# How a Nanobody Meets the Surface of VapC

## The site on VapC

The most distinctive residue at this site is an arginine, the one positively charged side chain at the heart of a largely nonpolar surface. It belongs to ribonuclease VapC, a bacterial enzyme known as the toxin half of a toxin–antitoxin pair. The binder is a nanobody, a single antibody domain that reaches its target mainly through three loops, CDR1, CDR2 and CDR3.

Target, VapC: MIVLDTSVISEIFRPSPEPRVVEWLVSLTGDVAITSIALAELLAGVRRLPDGRRKDELAQRIGEAIAPYRGSRSVLAFDDDAAERYAEVLVSREAAGAPVGTAEAQIAAICLAHGATCATRNVKDFQHTGVELVDPWKGDA

Starting nanobody: QVQLVESGGGLVQAGGSLRLSCAASGSIKNFFAMGWYRQAPGKQRELVAAILMNVVYFYADSVKGRFTLSRDNAKNTVYLQMNSLKPEDTAVYYCNVRSPSSYWGQGTQVTVSS

Predicted structure:
Amino acid sequence: MIVLDTSVISEIFRPSPEPRVVEWLVSLTGDVAITSIALAELLAGVRRLPDGRRKDELAQRIGEAIAPYRGSRSVLAFDDDAAERYAEVLVSREAAGAPVGTAEAQIAAICLAHGATCATRNVKDFQHTGVELVDPWKGDA
Amino acid sequence: QVQLVESGGGLVQAGGSLRLSCAASGSIKNFFAMGWYRQAPGKQRELVAAILMNVVYFYADSVKGRFTLSRDNAKNTVYLQMNSLKPEDTAVYYCNVRSPSSYWGQGTQVTVSS
């Protein structure tokens, strides 16, 4: 299972997405999911835009892209198993002397609970969490 | 299980046009990705164009402005309109869809003469 973090999902909606990232996404052969945390970040980001055409168009595009996954097991919740992994993540990052943001720790915890690899541009934000990482921009696909 | 059948390939003069079709045996709505790859003799298969998450259209730099990807959900068909064809576009073209398994067509030959 590959979990896409917010940085990877957001790239798809840019006017000119990085070709290497798109090629990597098209090449995926296993299950693809997002976290409820990444979904919340996307929806909040749209709501923060000034009212107008850009906001309306982006909201529609994100809604269309996500709609197939809302009715499936491809949006992963922060549940009680993820809460146990979250405690492990916090302790591991503290031991490494590398503070972690709440959203990153929650995403890592969800990935650990599912045995998933996390695809992210921000590999440093997830180091020492125990989660398997892939950076689609590096061409290590 | 999805089966894909490509058609519309052939021989065409440089500067000409072809329209490739990919008919699916089932619904193509809500695939994670769908599109076209090509493979020239002695070369690796390369991505030509794709629809990602229903809303993002991607084109390789070599085909931007010349090729247009589209779909007809009622016919479960994906199209590649190829305009201003060049000899370097000569290849076998493969349709691909992904949801979550990857499905490939048999390929259709496109040959562009100078």

Nothing here was measured: the structures and the changes in binding alike were computed by a model that scored predicted complexes. Residues are numbered sequentially along each chain, not by an antibody scheme.

The arginine is VapC Arg61. Near it lie Ile12, Phe13, Val22, Leu25 and Val26, with acidic Glu23 and Glu64 among them and a loop running from Leu28 to Val32. In the starting model, the binder's CDR2 covered much of the nonpolar surface, Phe32 of CDR1 sat against Leu25 and Val32, and Arg98 of CDR3 reached the loop. Each mutant below was compared with the working design, meaning the best design up to that point.

## CDR2 against the nonpolar surface

The first mutant was Ala50→Pro/Val55→Trp, both in CDR2. Its predicted classification was affinity-reducing, so the starting design remained the working design. Pro50 kept Ala50's contact with VapC Val26. Position 55 moved from Glu64 to Phe13 and Arg61, while the binder's Met53 lost Tyr69. Tryptophan's much greater size may have disturbed the neighboring fit.

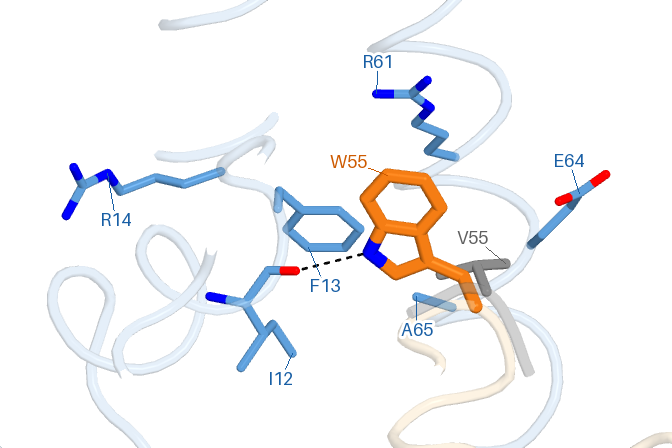
Binder Val55→Trp, with the old side chain in gray, the new one in orange and VapC residues including Phe13, Arg61 and Glu64 in blue. Here and below, any dashes link polar atoms that lie close in one sampled model; some don't hold up in repeat predictions, and the text doesn't count them.

Next came Leu52→Ile/Phe58→Leu, again in CDR2. This mutant's affinity was estimated to be far lower than that of the working design, which stayed unchanged. Leu52 had rested against VapC Leu25 and Val26, and Phe58 against Val22 and Glu23. The model could not place the mutant reliably, so no new contacts can be read. Loss of the aromatic ring at 58 may have contributed.

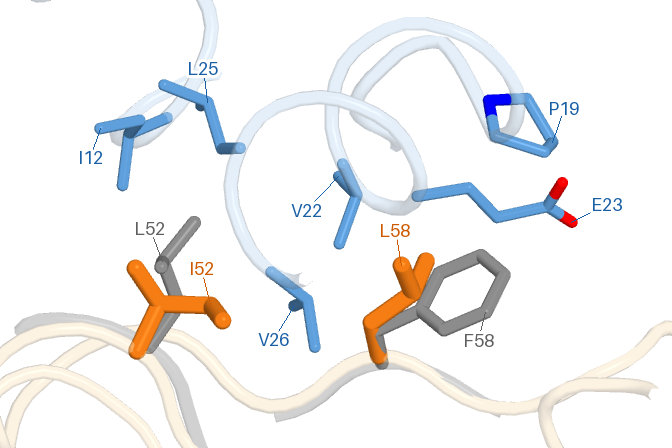
Binder Phe58→Leu and Leu52→Ile, laid onto the earlier design's pose near VapC Val22, Glu23, Leu25 and Val26.

The Leu52→Phe/Arg98→Leu mutant paired CDR2 with CDR3. Against the working design, it was predicted to bind much more weakly, and it was set aside. Arg98's side chain had hydrogen-bonded to the backbone of VapC Leu28 and lain against Leu28 and Thr29. Again there was no trustworthy pose. Leucine cannot make such a side-chain hydrogen bond, which may be part of the reason, but the larger ring at 52 was not tested separately.

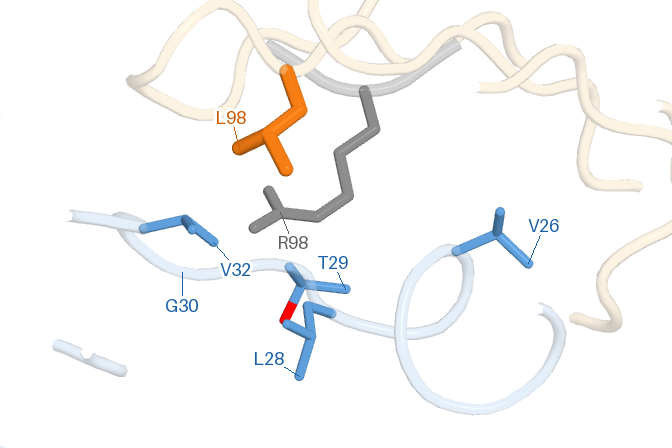
Binder Arg98→Leu near VapC Val26, Leu28, Thr29 and Val32.

Leu52→Met/Phe58→Leu returned to the two CDR2 positions. The predicted classification was strongly affinity-reducing, and the working design stood. The original residues had covered VapC Leu25 and Val26 from position 52, and Val22 and Glu23 from position 58. The mutant's placement was too uncertain to show what replaced those contacts. Losing the ring at 58 is again a plausible contributor, not an isolated cause.

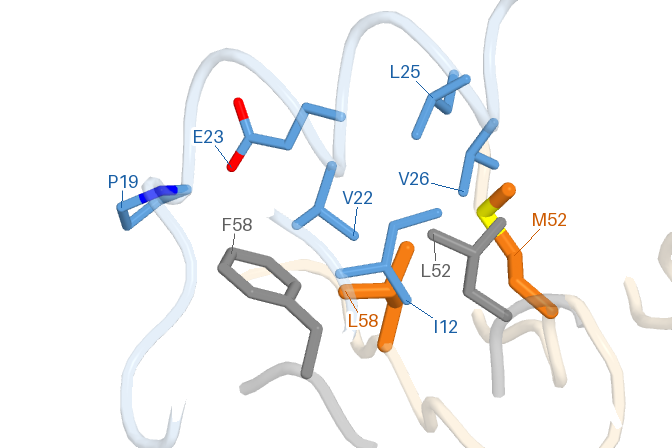
Binder Leu52→Met and Phe58→Leu near VapC Val22, Glu23, Leu25 and Val26.

## CDR1 and the later part of CDR2

The Asn30→Val/Phe58→Ile mutant changed CDR1 and CDR2. Its affinity was estimated to be lower than that of the working design, which was kept. Val30 still sat against VapC Pro68, as Asn30 had. Ile58 kept Val22 but lost Glu23. Isoleucine, with no aromatic ring, probably covered this edge less well.

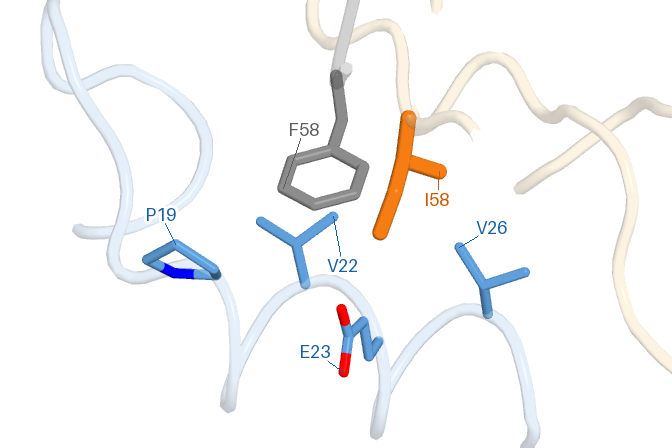
Binder Phe58→Ile near VapC Pro19, Val22 and Glu23.

Phe58→Tyr/Ser101→Gly altered CDR2 and CDR3. Compared with the working design, this mutant was predicted to bind more tightly, and it became the new working design. Tyr58 kept Val22 and Glu23, added Pro19, and formed a hydrogen bond with Glu23. Position 101, which had made no steady contact as serine, gained a backbone-to-backbone hydrogen bond with VapC Thr29 as glycine. Tyrosine keeps the ring and adds a polar group, which may have helped, but the two mutations were not separated.

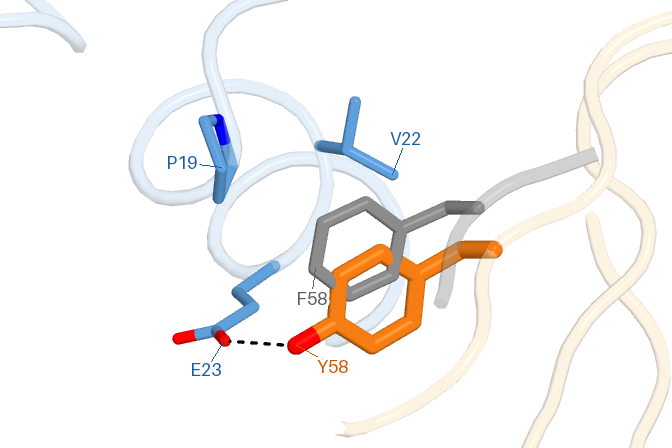
Binder Phe58→Tyr near VapC Pro19, Val22 and Glu23.

Ala33→Thr/Val56→Leu came next, in CDR1 and CDR2. The predicted classification was affinity-enhancing, and both mutations were carried forward. Thr33 held the same contact with VapC Val26 as Ala33. Val56 had touched only Ile12; Leu56 reached Ile12, Pro17 and Val22. Nearby, the backbone of the binder's Val55 gained a hydrogen bond to Arg61, although Ala50 lost Val26. Leucine's larger nonpolar side chain likely suited these nonpolar neighbors.

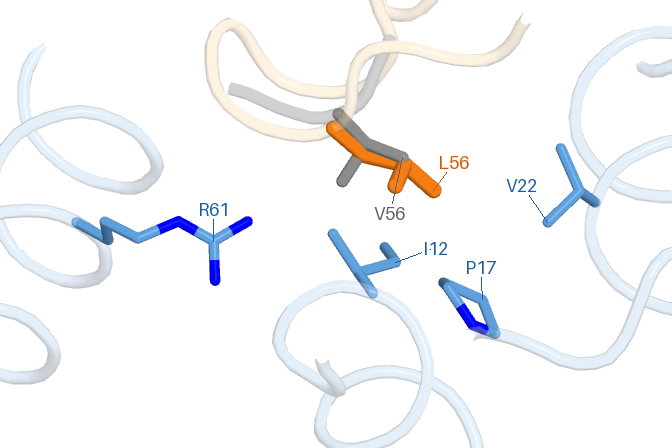
Binder Val56→Leu near VapC Ile12, Pro17, Val22 and Arg61.

## The CDR3 loop and its CDR2 neighbors

The Met53→Phe/Pro100→Thr mutant changed CDR2 and CDR3. Its affinity was estimated to be far lower than that of the working design, so neither mutation was kept. Met53 had lain against VapC Ile12 and Ala65; Phe53 met Leu4, Ile12 and Tyr69. Position 100 went from loose contact with Thr29, Gly30 and Asp31 to a firmer one with Asp31. Meanwhile, the binder's Phe32 lost Leu4 and Ile12, and Val55 lost Phe13. The bulkier ring at 53 may have crowded these neighbors.

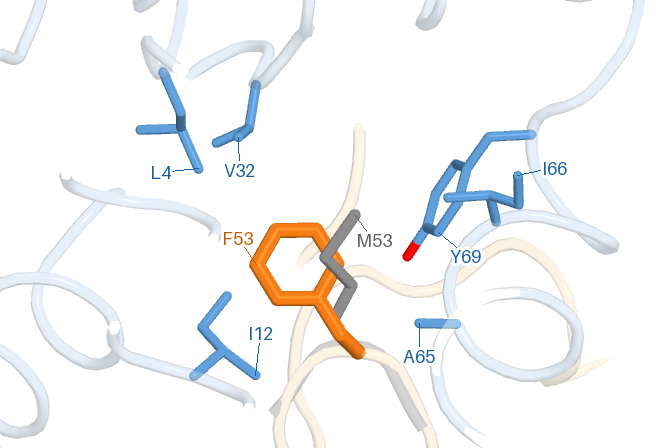
Binder Met53→Phe near VapC Leu4, Ile12, Ala65 and Tyr69.

Arg98→Asn/Pro100→Gly placed both mutations in CDR3. Against the working design, the mutant was predicted to bind more weakly, and the design did not change. Arg98 had touched VapC Val26 through Thr29 only lightly; Asn98's side chain hydrogen-bonded to the backbone of Val26 and its body met Thr29. Gly100 gained a backbone-to-backbone hydrogen bond with Thr29, and the binder's Lys29 formed a salt bridge with Asp31. Yet Phe32 lost Leu4, Ile12 and Leu25, a nonpolar loss that may have outweighed the polar gains.

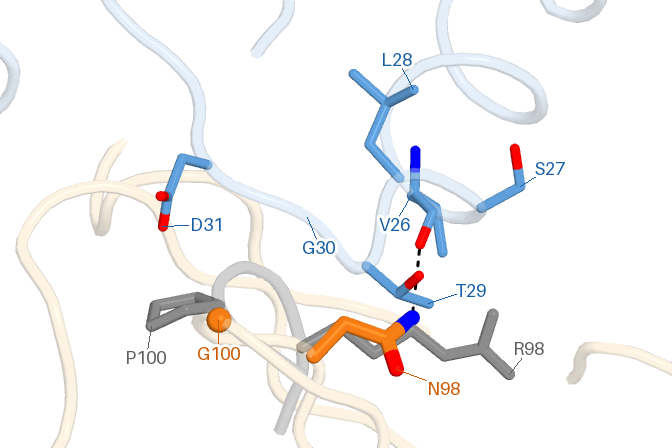
Binder Arg98→Asn and Pro100→Gly near VapC Val26, Leu28, Thr29 and Asp31.

The Leu56→Asp/Tyr58→Leu mutant went back to CDR2. Its predicted classification was strongly affinity-reducing, and the working design was retained. Leu56 had covered VapC Ile12, Pro17 and Val22, while Tyr58 had rested on Val22. No dependable pose emerged for the mutant. A negative charge is a poor match for the nonpolar surroundings of position 56, though the lost ring at 58 may also have mattered.

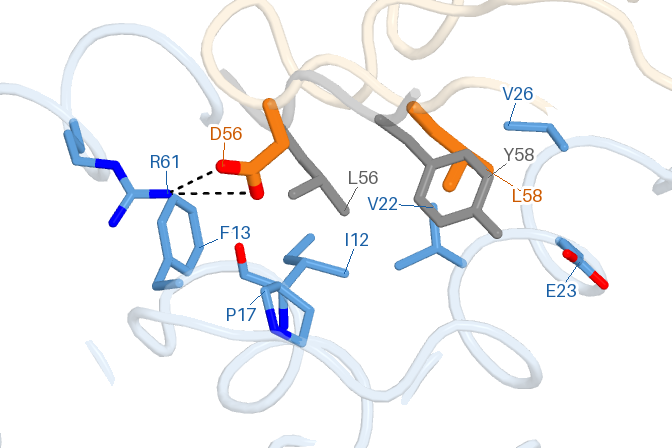
Binder Leu56→Asp and Tyr58→Leu near VapC Ile12, Pro17, Val22 and Glu23.

Leu52→Val/Arg98→Asn combined CDR2 and CDR3. The mutant's affinity was estimated to be higher than that of the working design, and it took over that role. Leu52 had met VapC Val22, Leu25 and Val26; Val52 met Ile12 and Leu25. Asn98 replaced the arginine's light contacts with a side-chain hydrogen bond to the backbone of Val26. Tyr58 regained Pro19, and the binder's Ser102 met Thr29. The same Asn98 bond had appeared in a weaker mutant, so the contacts do not settle which mutation helped.

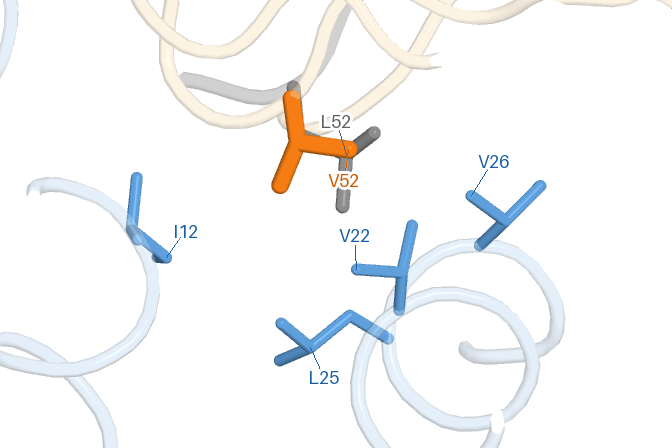
Binder Leu52→Val near VapC Ile12, Val22, Leu25 and Val26.

## Three loops around Val26 and Thr29

Thr33→Val/Asn54→Asp changed CDR1 and CDR2. Measured against the working design, the mutant was predicted to bind more weakly, and it was not adopted. Val33 kept the threonine's contact with VapC Val26. Asp54, like Asn54, lay only loosely near Glu64 and Pro68, and the light contact with Ala65 disappeared. The binder's Val52 also lost Ile12. Bringing a negative charge near Glu64 may have been unfavorable.

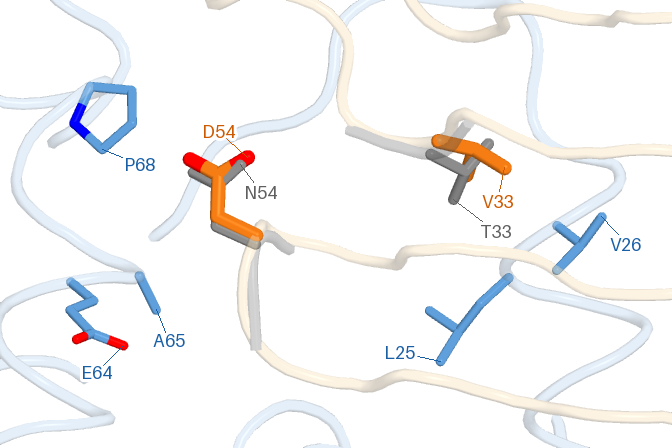
Binder Thr33→Val and Asn54→Asp near VapC Val26, Glu64, Ala65 and Pro68.

The Tyr58→Phe/Gly101→Arg mutant paired CDR2 with CDR3. Its predicted classification was affinity-neutral, and the working design was left as it was. Phe58 kept VapC Pro19 and Val22 and added Glu23. Arg101 lost the backbone hydrogen bond with Thr29 and kept only a light touch there, while Ala50 gained Val26 and Asn98 gained Thr29. Keeping an aromatic ring at 58 may have helped limit the change.

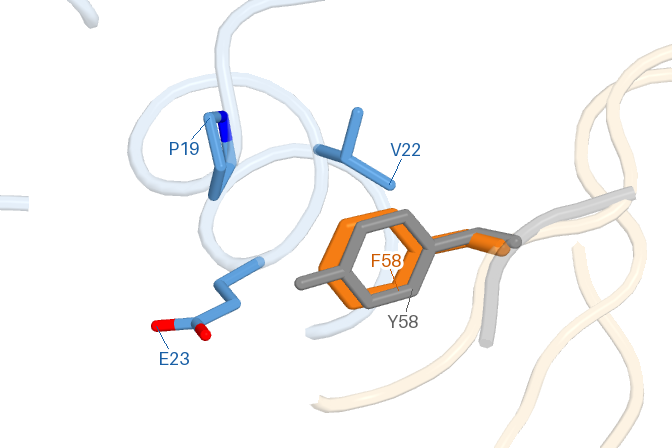
Binder Tyr58→Phe near VapC Pro19, Val22 and Glu23.

Met53→Ala/Ser99→Asn also spanned CDR2 and CDR3. The mutant's affinity was estimated to be close to that of the working design, which was kept. Ala53 held VapC Ile12 but lost Ala65. Ser99's side chain had hydrogen-bonded to the backbones of Leu28, Thr29 and Gly30; Asn99 kept only the Leu28 bond and added contact with Val32. Gly101 lost its bond with Thr29, while Phe32 gained Ile12 and Ala50 gained Val26. These gains may have offset the losses.

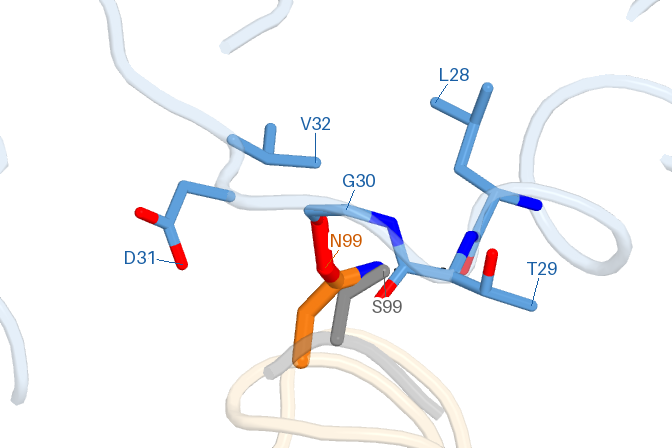
Binder Ser99→Asn near VapC Leu28, Thr29, Gly30 and Val32.

## Where CDR2 and CDR3 share the work

The Leu56→Phe/Ser102→Tyr mutant enlarged one side chain in each loop. Against the working design, it was predicted to bind more weakly, and it was dropped. Phe56 still met VapC Ile12, Pro17 and Val22, and Tyr102 still met Thr29. The losses lay nearby: Val52 lost Leu25, the backbone of Val55 lost its hydrogen bond to Arg61, and Tyr58 lost Pro19. The added bulk may have shifted these neighbors.

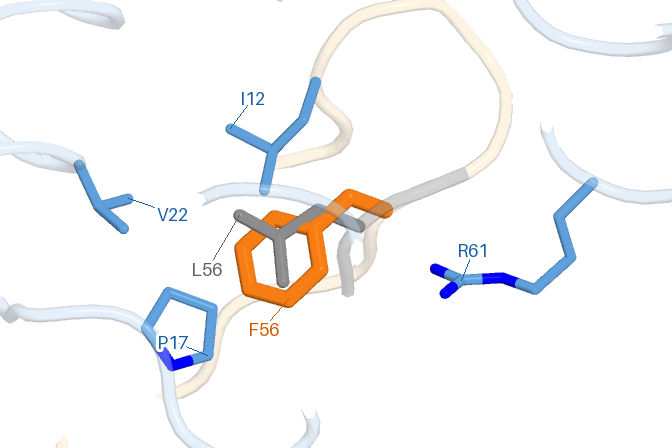
Binder Leu56→Phe near VapC Ile12, Pro17, Val22 and Arg61.

Ser99→Lys/Gly101→Arg put two positive charges into CDR3. The predicted classification was strongly affinity-reducing, and the working design stood. Lys99 lost all three of Ser99's hydrogen bonds to the VapC backbone, keeping only slight contact with Gly30 and Tyr69. Arg101 lost the Thr29 bond and made no steady contact. Lysine's long, charged side chain probably could not stand in for the small, polar serine.

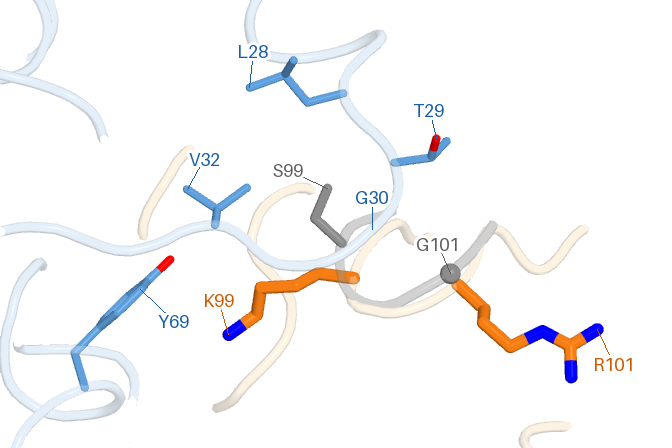
Binder Ser99→Lys and Gly101→Arg near VapC Leu28, Thr29, Gly30 and Tyr69.

Val52→Ile/Gly101→Arg again joined CDR2 to CDR3. The mutant's affinity was estimated to be lower than that of the working design, so it was not carried forward. Ile52 exchanged VapC Ile12 for Val22 and Val26 while keeping Leu25. Arg101 lost the Thr29 hydrogen bond, Val55's backbone lost Arg61, and Leu56 lost Val22. Isoleucine's extra bulk may have displaced Leu56.

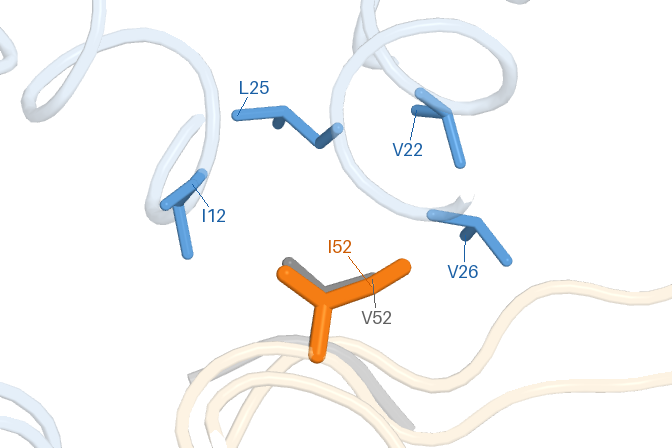
Binder Val52→Ile, from the mutant with Gly101→Arg, near VapC Ile12, Val22, Leu25 and Val26.

Val52→Ile/Gly101→Thr kept the same CDR2 mutation with a different CDR3 partner. Compared with the working design, this mutant too was predicted to bind more weakly, and the design remained unchanged. Ile52 made the same exchange of contacts, and Leu56 again lost VapC Val22. Thr101 lost the backbone hydrogen bond with Thr29, and Ser99 lost its bond to Leu28. The added bulk at 52 remains a plausible cause, but position 101 changed as well.

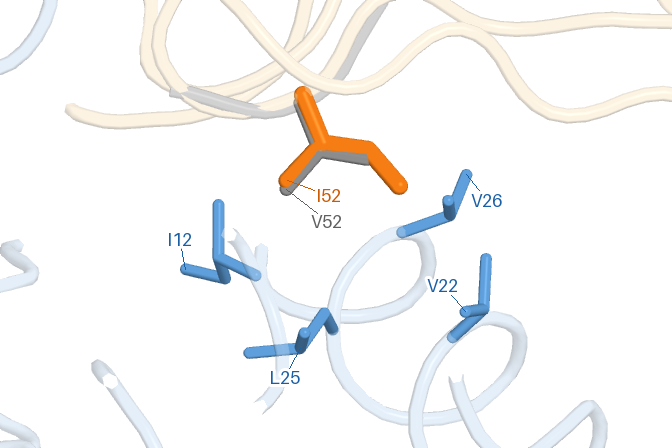
Binder Val52→Ile, from the mutant with Gly101→Thr, near VapC Ile12, Val22, Leu25 and Val26.

## The completed interface

The best design overall was the one formed when Leu52→Val/Arg98→Asn joined the earlier Phe58→Tyr/Ser101→Gly and Ala33→Thr/Val56→Leu mutations. It was predicted to bind far more tightly than the starting nanobody, and the model placed it with confidence.

Final nanobody: QVQLVESGGGLVQAGGSLRLSCAASGSIKNFFTMGWYRQAPGKQRELVAAIVMNVLYYYADSVKGRFTLSRDNAKNTVYLQMNSLKPEDTAVYYCNVNSPGSYWGQGTQVTVSS

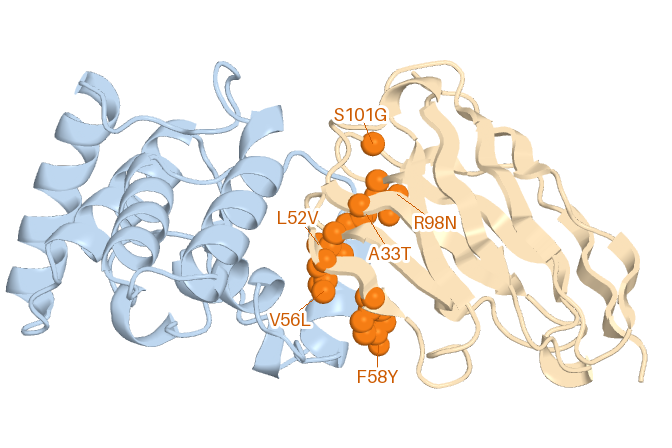
The whole final complex, with VapC in pale blue, the nanobody in pale orange and the side chains that differ from the start as orange spheres.

## What this target wants from a binder

The predictions favor a nonpolar CDR2 set closely against VapC. Position 56 appears to want a mid-sized nonpolar side chain for Ile12, Pro17 and Val22: leucine featured in a gain, while mutants with aspartate or phenylalanine there did worse. Position 58 appears to want an aromatic ring beside Pro19 and Val22. Tyrosine and phenylalanine both served, whereas every mutant with leucine or isoleucine there lost predicted affinity, always alongside a second mutation.

At position 52, valine is the favored choice in the final setting, and isoleucine is best avoided, since both mutants carrying it were weaker. Position 53 seems to tolerate a smaller nonpolar residue better than a bulky phenylalanine. Phe32 of CDR1 offers nonpolar contact with Leu4, Leu25 and Val32 and is worth preserving, though it was never mutated.

CDR3 calls for small, polar or flexible residues that can hydrogen-bond along the Leu28–Gly30 backbone. Serine at 99 does this well and asparagine was tolerated, while lysine came with a large predicted loss. Glycine at 101 can pair with Thr29, but its importance is uncertain: replacing it with arginine was neutral in one combination and accompanied losses in others. Asparagine at 98 can bond to the backbone of Val26, yet it appeared in both a stronger and a weaker mutant, so its value seems to depend on its partners.

Because the mutations came in pairs, these are preferences to test one at a time, and only experiment can show whether the nanobody truly binds.